The starting design is an antibody Fv set against a DUF721 domain-containing protein from Cryptobacteroides, possibly one domain of it. Every structure here is computed, and every statement about binding comes from a prediction of the interface, with nothing measured.

Target: MKMSKIIDRADAVQMDHLVKGFIREMQIAAGLDSQLVREAWDKASGAGAYTLGCSYRNGRLYVSISTSVQRSRLLLQKRSIMNEINRILSYDSLFTGKADGTPPVTDIIMK

Starting design: VH: EVQLQQSGTVLARPGTSVKMSCKASGYTFTRYEMHWVKQRPGQGLEWIGSINIGKGKINYKQKFKGKAKLTAVTSASTAYMEVNSLTNEDSAVYYCTRLDPSYAFDYWGQGTLVTVSA VL: DIQMTQTTSSLSASLGDRVTIGCRASQDIYFNLNWYQQKPDGAVRLLIYYADTLDSGVPSRFSGSGSGTHFSLTISNLEQEDIGTYFCHQFFDSPRTFGSGTKLEIK

Folding the sequences together gives this model.
Amino acid sequence: MKMSKIIDRADAVQMDHLVKGFIREMQIAAGLDSQLVREAWDKASGAGAYTLGCSYRNGRLYVSISTSVQRSRLLLQKRSIMNEINRILSYDSLFTGKADGTPPVTDIIMK
Amino acid sequence: EVQLQQSGTVLARPGTSVKMSCKASGYTFTRYEMHWVKQRPGQGLEWIGSINIGKGKINYKQKFKGKAKLTAVTSASTAYMEVNSLTNEDSAVYYCTRLDPSYAFDYWGQGTLVTVSA
Amino acid sequence: DIQMTQTTSSLSASLGDRVTIGCRASQDIYFNLNWYQQKPDGAVRLLIYYADTLDSGVPSRFSGSGSGTHFSLTISNLEQEDIGTYFCHQFFDSPRTFGSGTKLEIK
Repeated sequence: MKMSKIIDRADAVQMDHLVKGFIREMQIAAGLDSQLVREAWDKASGAGAYTLGCSYRNGRLYVSISTSVQRSRLLLQKRSIMNEINRILSYDSLFTGKADGTPPVTDIIMK
Repeated sequence: EVQLQQSGTVLARPGTSVKMSCKASGYTFTRYEMHWVKQRPGQGLEWIGSINIGKGKINYKQKFKGKAKLTAVTSASTAYMEVNSLTNEDSAVYYCTRLDPSYAFDYWGQGTLVTVSA
Repeated sequence: DIQMTQTTSSLSASLGDRVTIGCRASQDIYFNLNWYQQKPDGAVRLLIYYADTLDSGVPSRFSGSGSGTHFSLTISNLEQEDIGTYFCHQFFDSPRTFGSGTKLEIK
């Protein structure tokens, strides 16, 4: 078990590299980018527990927030949250985004 | 402290090329994009293009594709721009500037003046 | 391309004045707008990003406002060092575009 677990970790690292290449070949990079944006939202907002739905399309991040109190609080922080999301994504080696030097998230729509 | 030091004034003849430099210091060169901006005399600022040094991605405004060439040497922390087939329309000050993770140009070089005359 | 319009090309004001510089985008750019100052010697400095957030080290007498298509930069208590040309700049879409600039002079 322990020896197999150590070997599996080395194989998992190599498999991770192969899987990432395969994903890009299958042209699902937009789906991966959307997941990375969702993860950046959770980190930047601290509102993962209150987020009922999250989608990312055409530079816009759509989030559905479970309570009106949390939505109001998050709206007051919208610009700072957006800045932090874009900063997180700018350092992410897997995020492909726009290749033109513009921010991947240009607005957040909270419902 | 972050600094971008650009190469000096260039006097060039039409039809020739110029290659200007932008030496960066005070930050990790490969972690930021370098952008280039043109300013003709008495006119505003015009974006030329960008190089993401760490990822190796280069983007140009359409009118500068084939006209400008962006490169970088990471060991020297230096970005370069070459402008070819010079005409009077290329007479300008050219700035290098760093793209901050907030997508603003937070540090600018002092500019390189290029004058093209017969 | 997104056109950025600064209708006022030059502005003359007195020390201590409050001045406002306008900028209009040809389409909705949300808050994706920065302001830059170019000194008479050509040096360029970031003042404001995301329409209203001051860059580190920028005096609090500078402020930005607006969203969508209409933006403004306000300088309160004008000082001699504020002489220069002010540019708005959109980063919503490529190519990045700048306003034509507003030159500020002190009487």

Numbering runs sequentially along each chain, and residues marked HC (heavy chain) or LC (light chain) belong to the antibody. The Fv sits over the target's helical stretch from R79 to Y91 and the loop that follows. HC P101 rests on R87 and Y91, while HC Y103 lies against N86 and loop residues G101 to P104. HC N59 and LC R96 hydrogen-bond to the backbone of A99 and G101, respectively. LC F91 and F92 cover P103 and T106, LC Y50 hydrogen-bonds to N83, and LC D52 forms a salt bridge with R79.

The first variant changes HC K to W at position 55, and predicted affinity decreases. The lysine in CDR-H2 only grazes target S90, D92 and F95. With tryptophan the complex cannot be placed reliably, so contacts offer no explanation. The starting design stays.

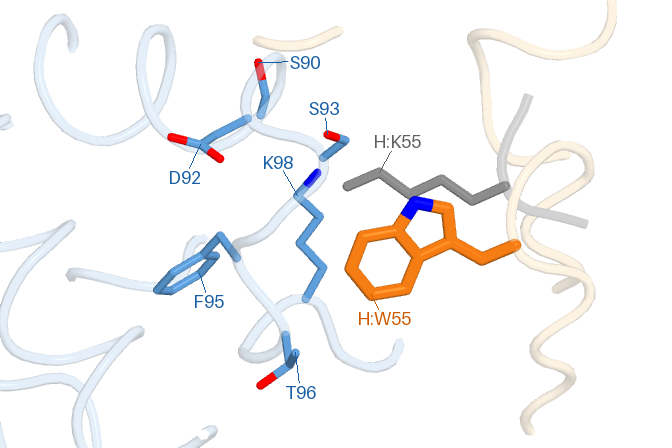
HC K to W at position 55 near target S90, D92 and F95, with the old side chain gray, the new one orange and target residues blue. Only one of the repeated predictions is pictured each time, with dashes for its possible hydrogen bonds; the discussion ignores those that don't recur across predictions.

Pairing LC N to R at position 32 with LC F to Y at position 92 is predicted to be damaging. Beforehand, LC N32 brushes target P103 and T106, and LC F92 leans on T106. The variant's binding geometry is too uncertain to interpret, and neither mutation can be singled out. Both are dropped.

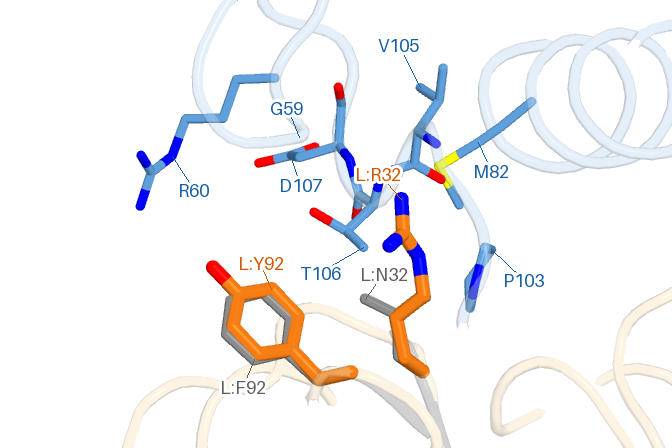
LC N to R at position 32 and F to Y at position 92, laid onto the earlier design's pose near target P103, T106 and D107.

With LC N to F at position 32 alone, predicted affinity increases. Where asparagine hardly reaches the target, the ring settles against M82, P103 and T106. It probably fills a largely nonpolar patch, outweighing a lost contact between LC Y30 and target D107. This becomes the best design so far.

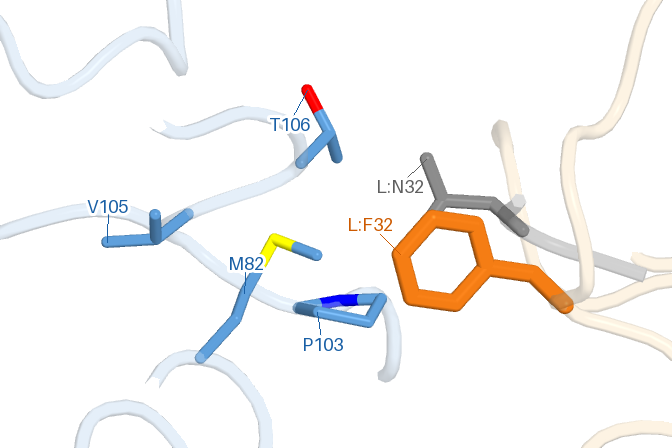
LC N to F at position 32, with target M82, P103 and T106.

HC K to F at position 55 and HC P to Y at position 101 together lower predicted affinity. In the best design so far, the lysine hydrogen-bonds to the backbone of target F95. Phenylalanine cannot, and lies against K20, R24 and S93 instead. The tyrosine in CDR-H3 keeps proline's contact with Y91 but loses R87. Either loss could matter, despite hydrogen bonds gained elsewhere, and the pair is set aside.

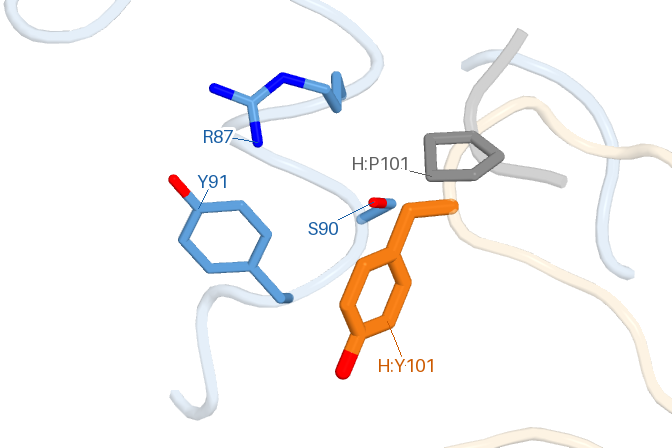
HC P to Y at position 101, with target R87, S90 and Y91.

Next come LC F to Y at position 31 and LC D to N at position 93, and predicted affinity increases greatly. The CDR-L1 ring still meets target R79 and M82, but now also touches and hydrogen-bonds to N83. LC N93 stays peripheral, though it removes a negative charge that lay near target D100 in the starting design. HC K55 also gains a bond to the backbone of D92. The benefit cannot be divided between the mutations, and both are carried forward.

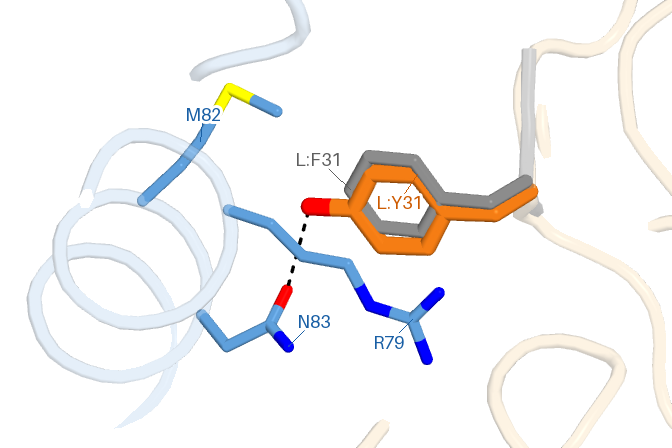
LC F to Y at position 31, with target R79, M82 and N83.

Changing HC Y to K at position 32 and LC Y to K at position 50 is predicted to be damaging. The HC mutation gives up a faint contact with target Y91. LC K50 retains the backbone bond to R79 and the contact with N83, even adding a hydrogen bond there. The contacts do not account for the decline, though positive charge near R79 may be unfavorable. Both tyrosines stay.

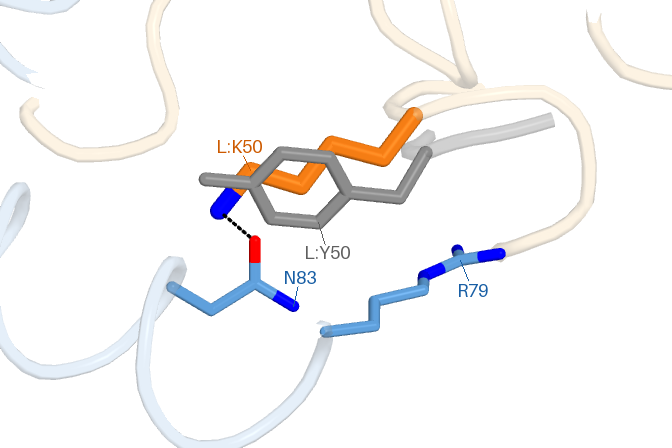
LC Y to K at position 50, with target R79 and N83.

Predicted affinity decreases sharply with LC Y to I at position 31. Isoleucine keeps the contact with target R79 but loses M82 and N83, hydrogen bond included. A short, branched side chain apparently cannot span this helical face, so tyrosine is retained.

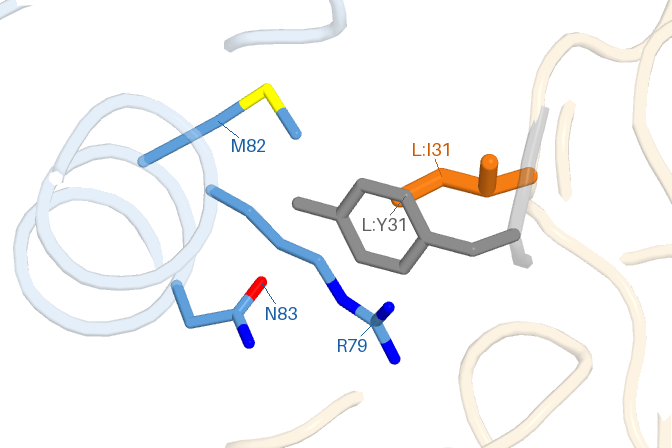
LC Y to I at position 31, with target R79, M82 and N83.

HC Y to L at position 103, combined with LC N to L at position 93, reduces predicted affinity. The tyrosine reaches target N86, G101, T102 and P103, whereas leucine meets only P103. LC residue 93 remains marginal, and LC S94 loses contact with D100. The smaller CDR-H3 footprint is a plausible cause, although it is not isolated. Neither mutation is kept.

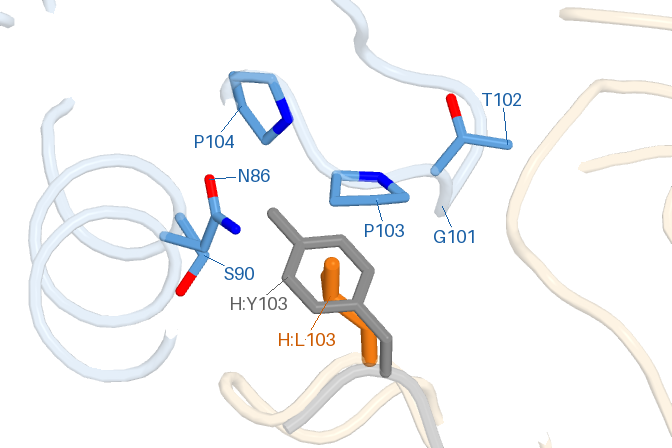
HC Y to L at position 103, with target N86 and G101 to P104.

For LC Y to E at position 31, predicted affinity decreases steeply. Glutamate makes no lasting contact, even with positively charged target R79 nearby, and the bond from HC K55 to D92 disappears. Together with the isoleucine result, this suggests that the ring's reach across R79, M82 and N83 matters more than opposite charge. Tyrosine stays.

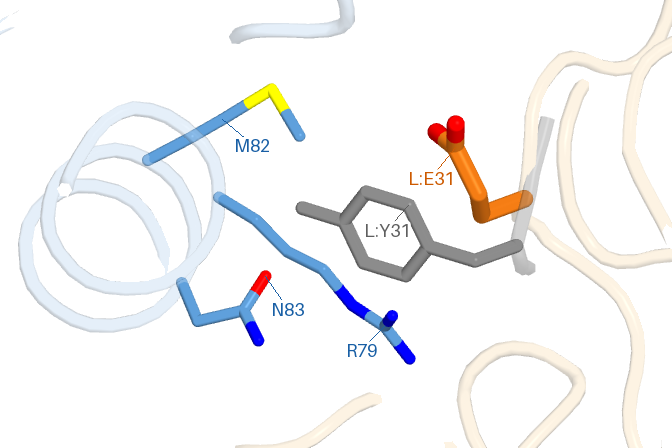
LC Y to E at position 31, with target R79, M82 and N83.

LC R to H at position 96 is predicted to be advantageous. Arginine in this CDR-L3 position hydrogen-bonds to the backbone of target G101. Histidine bonds to the backbone of both D100 and G101 and rests against G101. A compact polar ring may fit closely here because glycine leaves its main chain exposed. The mutation joins the best design so far.

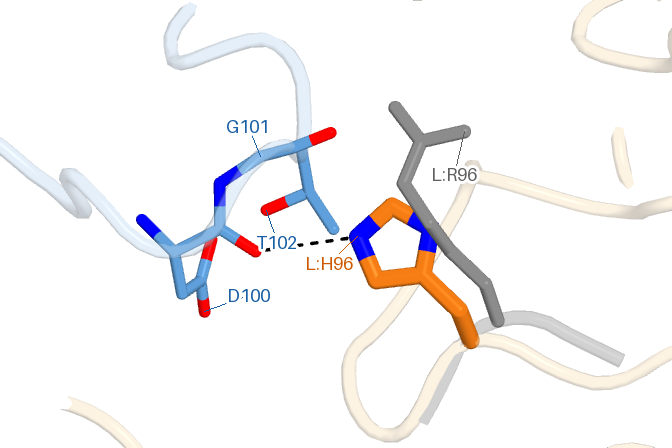
LC R to H at position 96, with target D100, G101 and T102.

With HC Y to F at position 103 and LC F to P at position 32, predicted affinity falls a long way, and no dependable arrangement of the complex emerges. HC Y103 has been hydrogen-bonding to the backbone of target N86, and LC F32 covering P103 and T106. Removing the hydroxyl, losing the LC ring or constraining CDR-L1 with proline could each contribute. The variant is discarded.

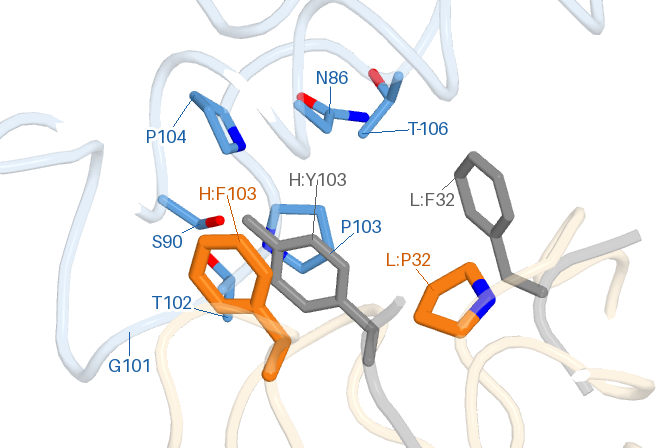
HC Y to F at position 103 and LC F to P at position 32, with target N86, P103 and T106.

HC N to K at position 59 is predicted to be tolerated, with about the same result as the best design so far. Lysine gives up the bond to the backbone of target A99 but lies against A99 and D100, perhaps an even trade. Asparagine is kept.

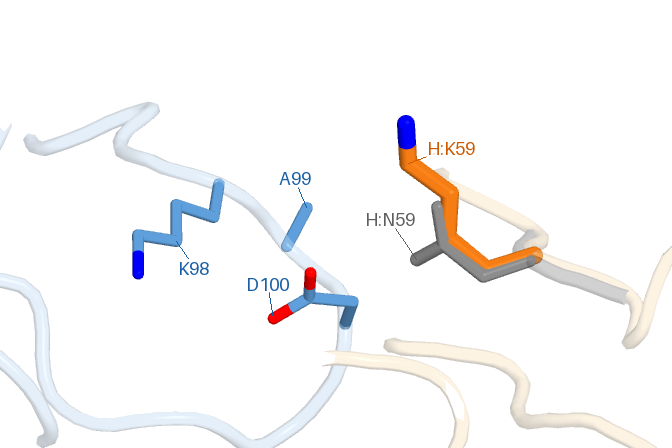
HC N to K at position 59, with target K98, A99 and D100.

HC P to A at position 101 with LC F to L at position 32 leaves predicted affinity roughly unchanged. Alanine holds target Y91 but not R87, leucine only skims P103 and T106, and HC Y103 loses its bond to N86. HC K55 gains a contact with S93, but the contacts do not really explain why these losses cost so little. The variant is not adopted.

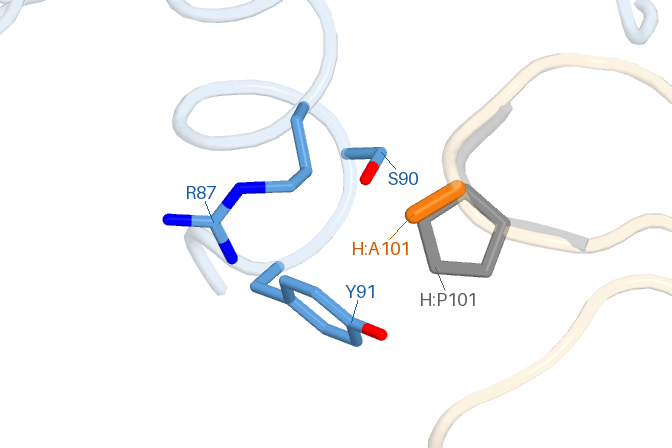
HC P to A at position 101, with target R87, S90 and Y91.

The combination of HC R to A at position 31 and HC Y to K at position 103 is predicted to be tolerated, with no clear gain. HC residue 31 is barely near target Y91 either way. Lysine loses all of the tyrosine's steady contacts, and LC H96 loses its bond to G101. New contacts may compensate: HC N52 with A99, HC K55 with the L89 backbone and HC P101 with S90. The best design so far stands.

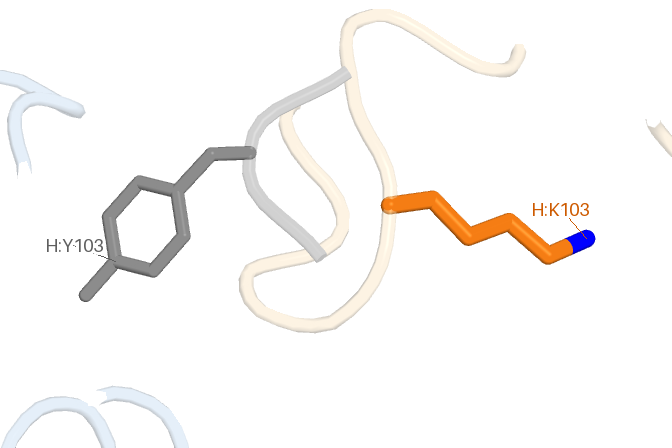
HC Y to K at position 103, with the old binder laid onto the new pose and no target residue close enough to be drawn.

Predicted affinity increases with HC G to L at position 54 and LC Y to N at position 30. Leucine reaches target Y91 and S93, where glycine made no stable contact. Asparagine replaces a glancing approach to T106 and D107 with a hydrogen bond to the T106 backbone. HC K55 also bonds to the L89 backbone, and LC F32 regains M82. Either mutation could be responsible, and both are carried forward.

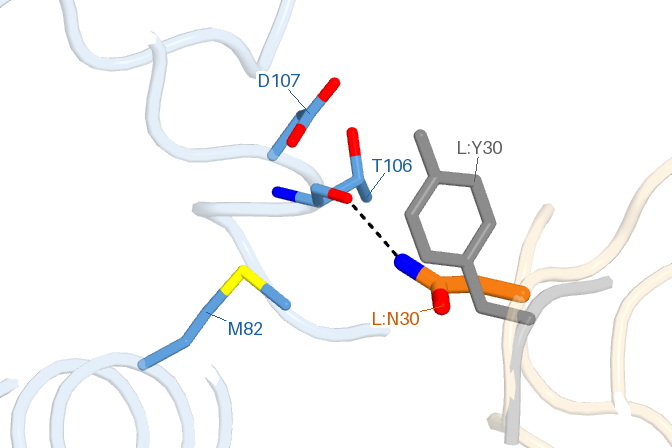
LC Y to N at position 30, with target M82, T106 and D107.

HC K to L at position 55 is predicted to be damaging. Lysine hydrogen-bonds to the backbone of target L89 and F95 and lies along F95 and A99, whereas leucine only grazes S93, F95 and A99. Also lost are the HC L54 contact with Y91 and the backbone bonds from HC K57 to K98 and HC Y103 to N86. The lysine's amino group probably helps seat this side of the interface, and it stays.

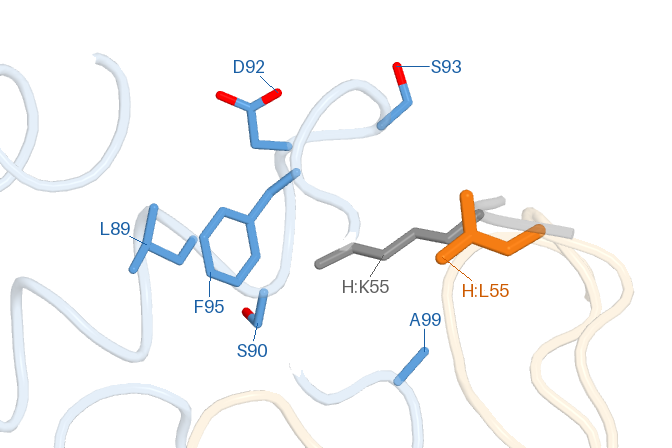
HC K to L at position 55, with target L89, S93, F95 and A99.

The best design overall carries HC L54 and LC N30, Y31, F32, N93 and H96. Its interface is modelled with confidence, and its predicted affinity is far above that of the starting design.

Final design: VH: EVQLQQSGTVLARPGTSVKMSCKASGYTFTRYEMHWVKQRPGQGLEWIGSINILKGKINYKQKFKGKAKLTAVTSASTAYMEVNSLTNEDSAVYYCTRLDPSYAFDYWGQGTLVTVSA VL: DIQMTQTTSSLSASLGDRVTIGCRASQDINYFLNWYQQKPDGAVRLLIYYADTLDSGVPSRFSGSGSGTHFSLTISNLEQEDIGTYFCHQFFNSPHTFGSGTKLEIK

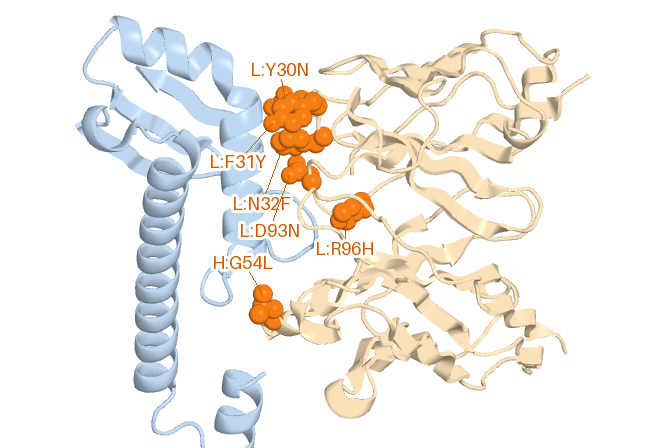
The whole final complex, with the target pale blue, the binder pale orange and side chains that differ from the start as orange spheres.

For this target, the predictions favor ring side chains on the helix and on the patch around M82, P103 and T106. LC position 31 has the clearest preference, for a tyrosine spanning R79, M82 and N83 over isoleucine or glutamate. LC position 32 favors phenylalanine over asparagine, with leucine tolerated in one pairing. HC Y103 links N86 to the loop, though lysine is also tolerated in one pairing. LC F91 on P103 and LC D52 opposite R79 appear in both the starting and final interfaces but are never varied.

Along the exposed target backbone, the predictions favor hydrogen-bonding side chains: lysine at HC 55 for L89 and F95, and histidine at LC 96 for D100 and G101. LC N93 is supported only together with LC Y31, and HC L54 only together with LC N30. The clearest things to avoid are replacing the LC 31 ring and putting a hydrophobic residue at HC 55, where every variant tried is predicted to bind less well.